Substitutions in a nanobody against a Holothuria leucospilota SRCR domain-containing protein

Target sequence: MLSRYTGDGIQGIRIADGLSNSSGRVEVLVFGEWGTLCDDSWDLLDAMVVCKQLGYQTALTGPREAYFGRGTGLIWMDNVQCRGNEVSLSECSQPPLGEHDCDHSKDAGVVCGGKNIHPRLAESNRNYRYFGNLDIKV

Starting nanobody, numbered sequentially along the chain: QVQLQESGGGLVQPGGSLRLSCIASGRTSSINAMGWFRQVPGKERTFVSGINWDSGSTYYVNSVKGRFTISRDRAKNTVYLQMNSLKPEDTAVYYCAAQLIGSPEGYWGQGTQVTVSS

Predicted complex (target, then binder):
């Protein structure tokens, strides 16, 4: 039986390649390597946790099938099942990191809504936004 | 900072076994997880397996599940990779990796060569 894993090894999170700083492909940092999430079971509750973790008030959608383009490198997560009220993606139920049978044609994304309550983080890099070891006072 | 030193690589026939070891030194009290990556020349480094340091929870890329087993000895700051049923496609330089609590960095050893060939 596979153990449920709640994301102990996730060092950070970002969104990439969106048309704005509030949307994009979701990526997580593990062992210093950014990787993507597979869209199996990906839904609005998962997107909500990501968007709130990034400092937005809500999620509008959780696009699937590499809507924001295929990422590269690793796929770190699959079958994420958030309840929607977790403070971070690392607290959501999911299989162990690195376990998936996907390719990057299934990279999950988010479209976040509302004001970003961490404006300096939102302005730090046009290609990605992340939460984790980096302080929101960047 | 942590420093990582791998050992245990070598030449083995298909179907054989090897056991890799990696000892960590330095800020080892801050280790959050350790693991293994591998790299074939001319290609990007890929993930193999990891283990969360306190909980002991393990994770594996699908191509090695059932054949490889990661384990750790926290007292010795050492992670192991038992590789069974080795295939030619497992040939690579294997790198030990670590992450520390509260850091975005990944730490790497120098690598150990594993060659699976008749």

The structures here are computed rather than measured, so every effect on binding is a prediction.

Design 1. P104M, in the nanobody's CDR3, scores above the starting design. The proline only grazes target Q11, L29 and G32, whereas the methionine packs against L29. A longer, flexible nonpolar side chain probably suits this leucine better than a compact ring tied to the backbone. P104M is carried forward in the running best.

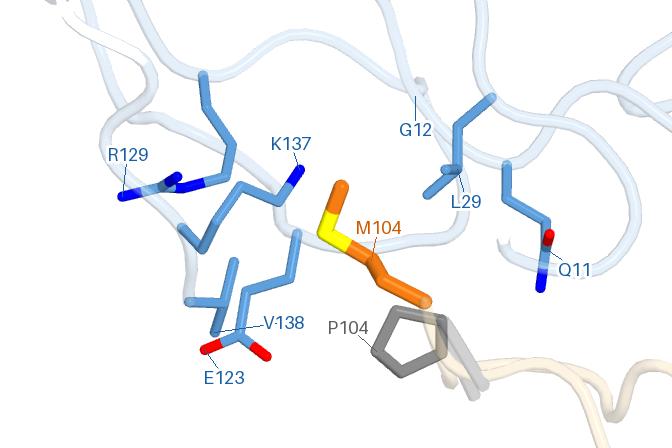
P104M near target Q11 and L29, with the old side chain in gray, the new one in orange and target residues in blue. Here and below, any dashes link polar atoms that lie close in one sampled model; a bond that most other predictions lack is treated as absent in the text.

Design 2. Y59H, in CDR2, is computed to be strongly unfavorable. The tyrosine rests against target P96 and L97, but the histidine leaves both and only brushes target D8. The nanobody's framework also loses packing: F37 against target E33, and F47 against target F31 and L74. In this background the smaller ring seems unable to hold its patch, and the disturbance spreads across the interface. Y59 stays.

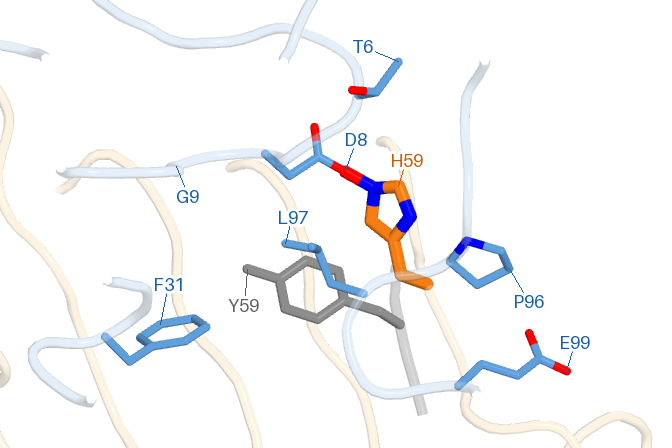
Y59H with target D8, F31, P96 and L97.

Design 3. G106A, in CDR3, scores far below the running best. The glycine lies in light contact with target F31 and G32, and the alanine variant has no reliably modeled binding arrangement, so its contacts cannot be read. There may be too little room for even a methyl group, or the loop may need a backbone shape that glycine adopts most easily. The glycine is kept.

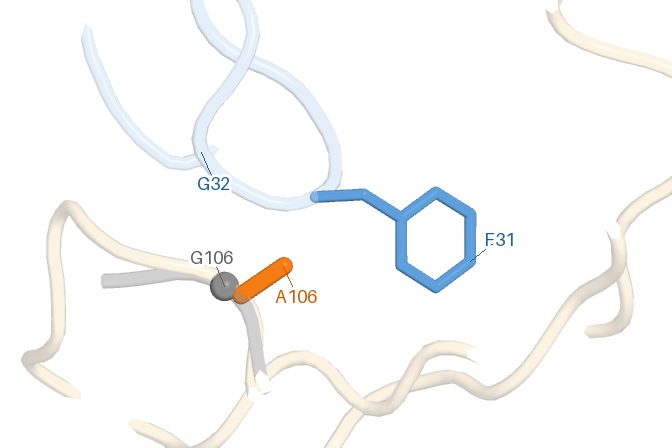
G106A beside target F31 and G32, with the variant laid onto the earlier design's pose.

Design 4. M104K, in CDR3, is computed to be unfavorable. Like the methionine, the lysine packs against target L29, and it adds packing and a hydrogen bond with target Y130. Elsewhere, nanobody F37 loses its packing against target E33. That loss, or the cost of bringing a charge beside a leucine, may outweigh the gains. A new hydrogen bond does not by itself improve a design, and M104 remains.

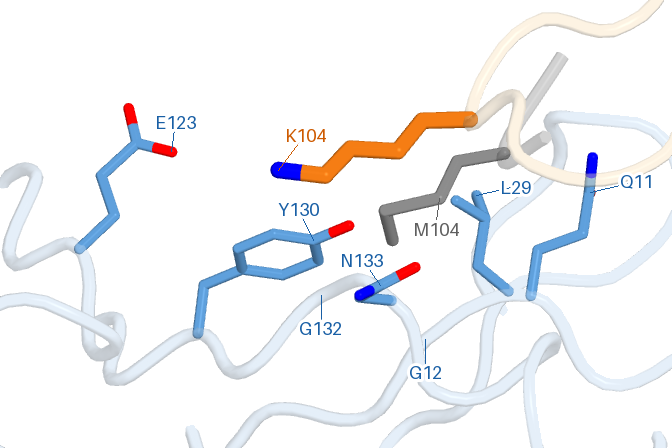
M104K with target Q11, L29 and Y130.

Design 5. A33M+S57Q, in CDR1 and CDR2 respectively, scores above the running best. The alanine at 33 packs only against target F31, while the methionine keeps that contact and extends to target G9. The serine at 57 has no consistent partner, while the glutamine lies against target Y5. Nanobody N52 gives up its packing on target D8. Both longer side chains reach additional surface, which plausibly explains the gain, but neither can be credited alone. The pair joins P104M in the running best.

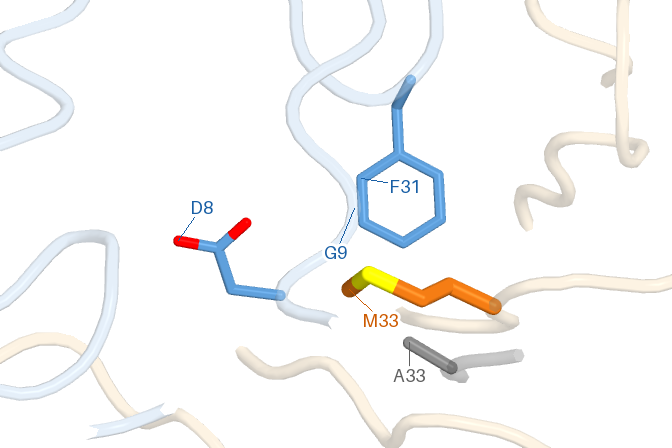
A33M with target D8, G9 and F31.

Design 6. A97F, at the base of CDR3, is computed to be highly unfavorable. The alanine packs against target F31, which is also contacted by nanobody M33, F37, F47 and Q99. With phenylalanine here, the nanobody cannot be placed on the target with confidence. The likely reading is that the small alanine leaves room for the target's ring, and a second ring competes for that space. A97 is retained.

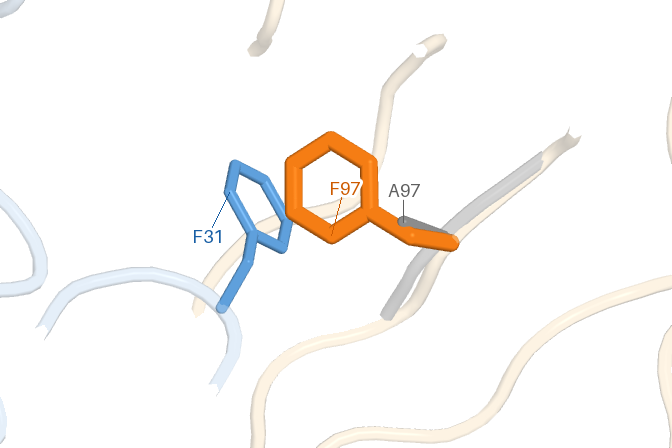
A97F beside target F31, with the variant superimposed on the earlier design's pose.

Design 7. D54E, in CDR2, scores about level with the running best. Neither the aspartate nor the glutamate makes a lasting contact with the target. Lengthening the side chain by one carbon while keeping its charge apparently matters little where it has no partner. The substitution is not carried forward.

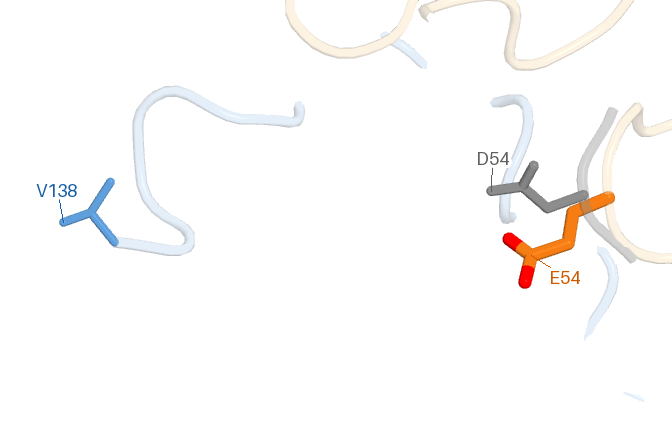
D54E with target V138.

Design 8. Q99R, in CDR3, scores well below the running best, by a large margin. The glutamine hydrogen-bonds to the backbone of target G9 and packs against target G9, Q11 and F31. The arginine variant yields no dependable pose. Arginine can also donate hydrogen bonds, but it is longer and charged, and it probably cannot fit a site that suits a neutral amide. Q99 stays.

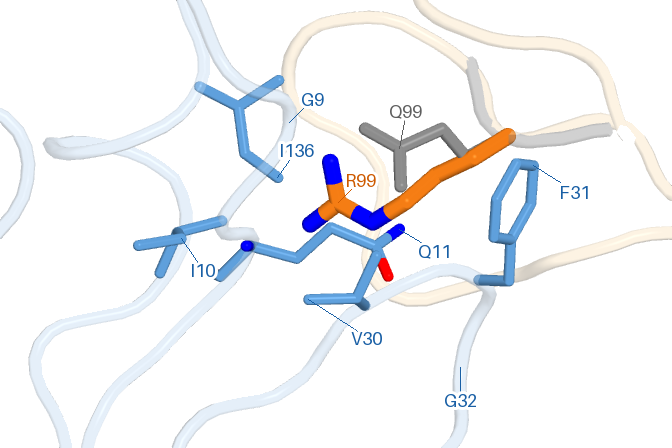
Q99R among target G9, Q11 and F31, with the variant laid onto the earlier design's pose.

Design 9. A98V+G106F, both in CDR3, is computed to be strongly unfavorable. Before the change, A98 just touches target F31, and G106 lightly meets target F31 and G32. Afterward, the placement of the nanobody is too uncertain to interpret. Both substitutions add bulk near the same target ring. The result with G106A suggests that G106F could be enough to cause the drop, but the effect of A98V alone is unknown. Neither is kept.

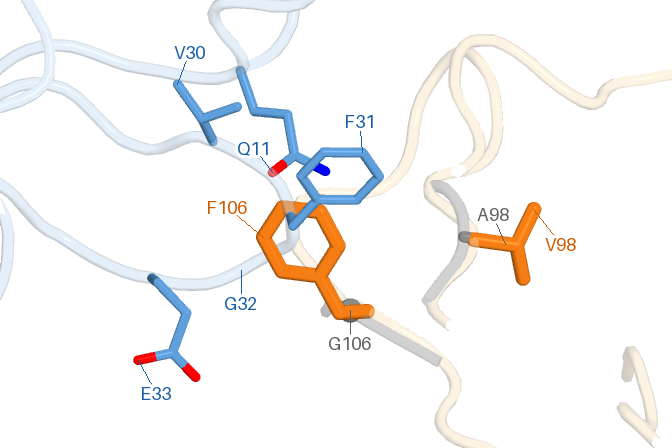
A98V+G106F near target V30, F31, G32 and E33, with the variant superimposed on the earlier design's pose.

Design 10. Y59H, in CDR2 and now in a nanobody carrying A33M+S57Q, scores above the running best. This time the histidine preserves the tyrosine's packing against target P96 and L97 and adds a hydrogen bond to the L97 backbone. Nanobody M33 also gains packing against target L97. The same substitution scores far below its parent in design 2, and the two backgrounds differ only by A33M+S57Q. That pair may steady the interface so that the smaller ring can sit where its nitrogen reaches the target backbone. Y59H is carried forward.

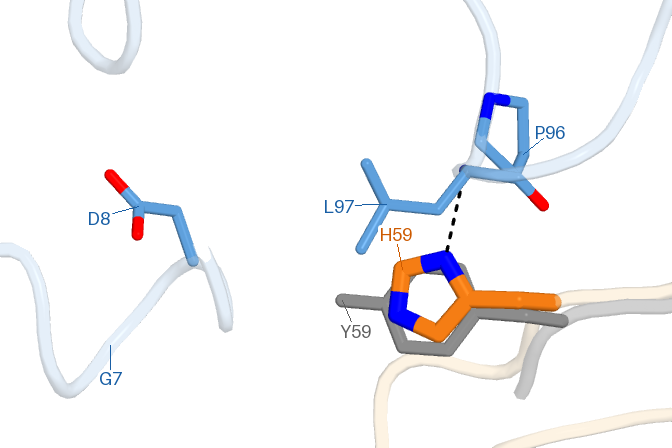
Y59H with target G7, D8, P96 and L97.

Design 11. For M104H, in CDR3, the computed effect is roughly neutral. In the running best, the methionine packs against target L29, W34 and N127. The histidine keeps L29 and trades the others for packing against target F131 and a hydrogen bond to the backbone of target Q11. Taken with the proline and lysine results, this suggests that the position favors a side chain that reaches L29 and is largely uncharged. M104 stays in the running best.

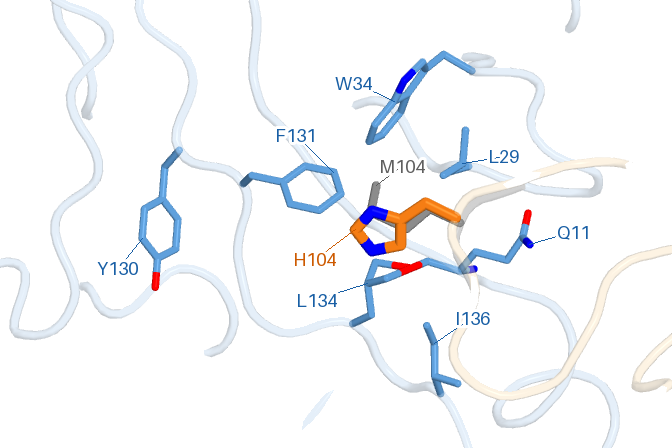
M104H with target Q11, L29, W34 and F131.

Design 12. M34F+H59R, in CDR1 and CDR2 respectively, scores far below the running best. Position 34 only skims target F31 with either side chain. The arginine at 59 loses the histidine's packing on target P96 and L97 and its backbone hydrogen bond, leaving a faint contact with target D8. Nanobody M33 also parts from target L97, F37 from target E33, and F47 from target F31. The pattern resembles design 2, which points toward position 59, although M34F could contribute by altering the nanobody's core. Both substitutions are dropped.

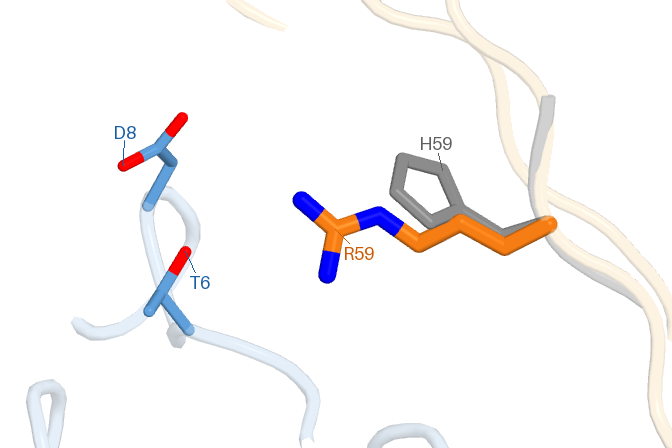
H59R with target T6 and D8, with the old binder laid onto the new pose.

Design 13. N32F, in CDR1, is computed to be unfavorable. The asparagine packs against target T6 and hydrogen-bonds to its backbone. The phenylalanine, whose ring cannot make that bond, lies against target D8 and G9 instead. Nanobody Q99 gains a hydrogen bond to the backbone of target F31, and M104 gains packing on target Y130 while losing target W34. These shifts apparently do not repay the loss of the polar contact at T6, and N32 is kept.

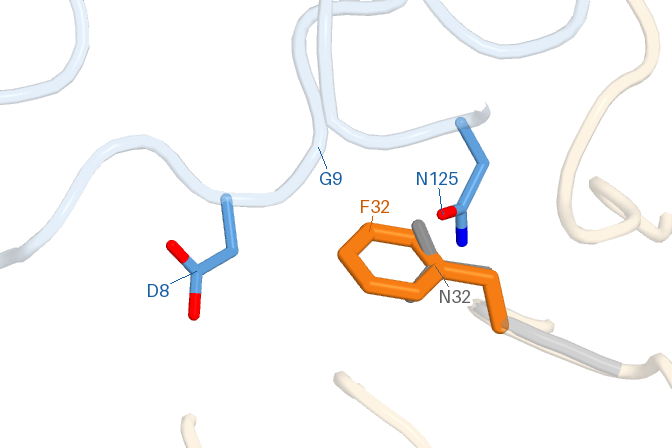
N32F near target D8 and G9, with the old binder superimposed on the new pose.

Design 14. E105L, in CDR3, leaves the design scoring about even with the running best. Both residues hydrogen-bond to target Q11 through their own backbone. Because that bond does not use the side chain, it can survive the exchange of an acid for a hydrophobic group. The running best keeps E105.

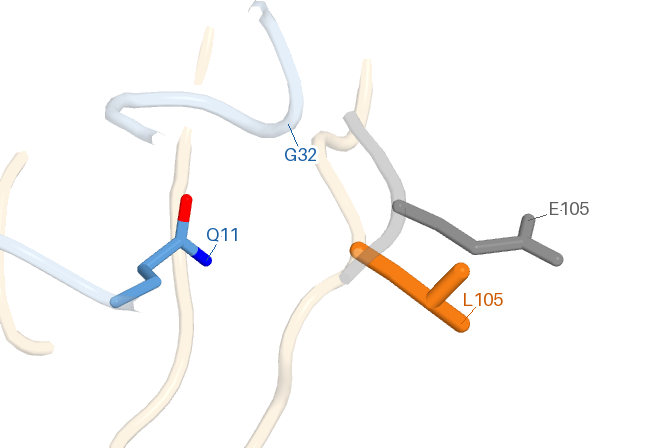
E105L with target Q11 and G32.

Design 15. G106L, in CDR3, is computed to be unfavorable by a wide margin. Where the glycine only grazes target F31 and G32, the leucine packs against F31, but the nanobody sits on the target in a different pose. The new contact therefore does not simply add to the existing interface. As with alanine and phenylalanine, a side chain at 106 seems incompatible with the original fit. G106 stays.

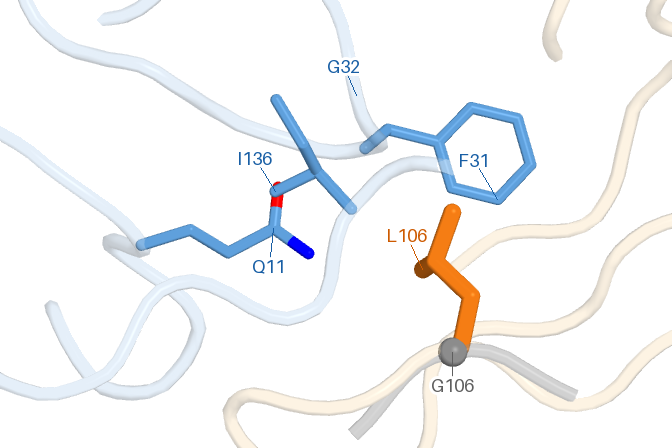
G106L near target Q11, F31 and G32, with the old binder laid onto the new pose.

Design 16. G102K+E105L, both in CDR3, scores about the same as the running best. Position 102 has no stable target contact as glycine or lysine, and position 105 retains its backbone hydrogen bond to target Q11. Since E105L alone is also neutral, the lysine appears to add little and cost little. Neither substitution is adopted.

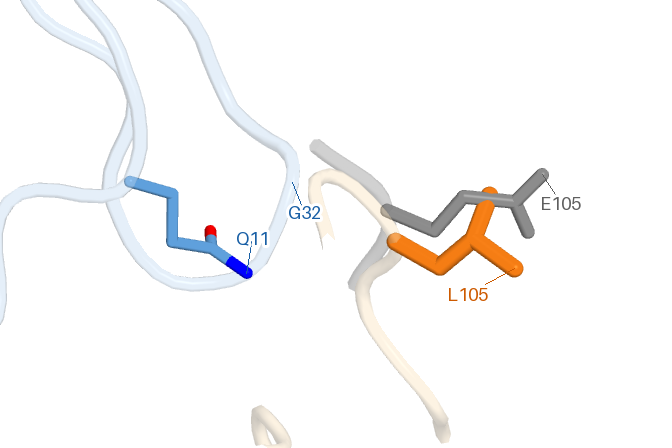
E105L with target Q11 and G32.

The best nanobody overall is design 10, which carries A33M+S57Q+Y59H+P104M. It scores far above the starting design, and its interface is predicted with confidence.

Final sequence: QVQLQESGGGLVQPGGSLRLSCIASGRTSSINMMGWFRQVPGKERTFVSGINWDSGQTHYVNSVKGRFTISRDRAKNTVYLQMNSLKPEDTAVYYCAAQLIGSMEGYWGQGTQVTVSS

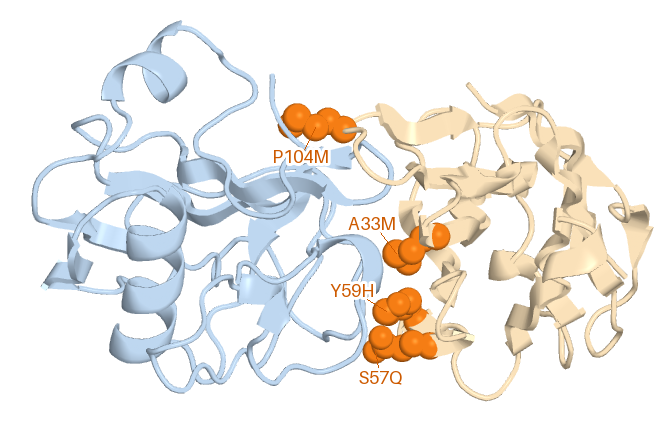
The whole final complex, with the target in pale blue, the nanobody in pale orange and the side chains that differ from the start as orange spheres.

The predictions favor a binder that encloses target F31 without crowding it. Nanobody M33, F37, F47, A97 and Q99 surround this ring. The framework aromatics also cover nearby surface, with F37 on target E33 and W76, F47 on target L74, W76 and G98, and W108 on target E33. Close to F31, the models favor alanine at 97, glycine at 106 and glutamine at 99, which bonds to the backbone of target G9.

Around that center, the predictions favor methionine or histidine at 104, against target L29. At 59 they favor a ring on target P96 and L97, with histidine preferred to tyrosine only alongside A33M+S57Q. Q57 has no steady contact in the final model, so its own contribution is unresolved. Asparagine at 32 is preferred to phenylalanine, probably for its bond to the backbone of target T6. Further polar contacts, untested by substitution, link nanobody N52 and N62 to the backbones of target G7 and H100, and nanobody K65 to target E99 through a salt bridge. The backbones of nanobody S103 and E105 bond to target Q11, and the substitutions tried at 54, 102 and 105 make little predicted difference.

The changes to avoid, by these predictions, are added bulk at 97 or 106, arginine at 99, lysine at 104, phenylalanine at 32, and substitutions that pull position 59 away from target P96 and L97.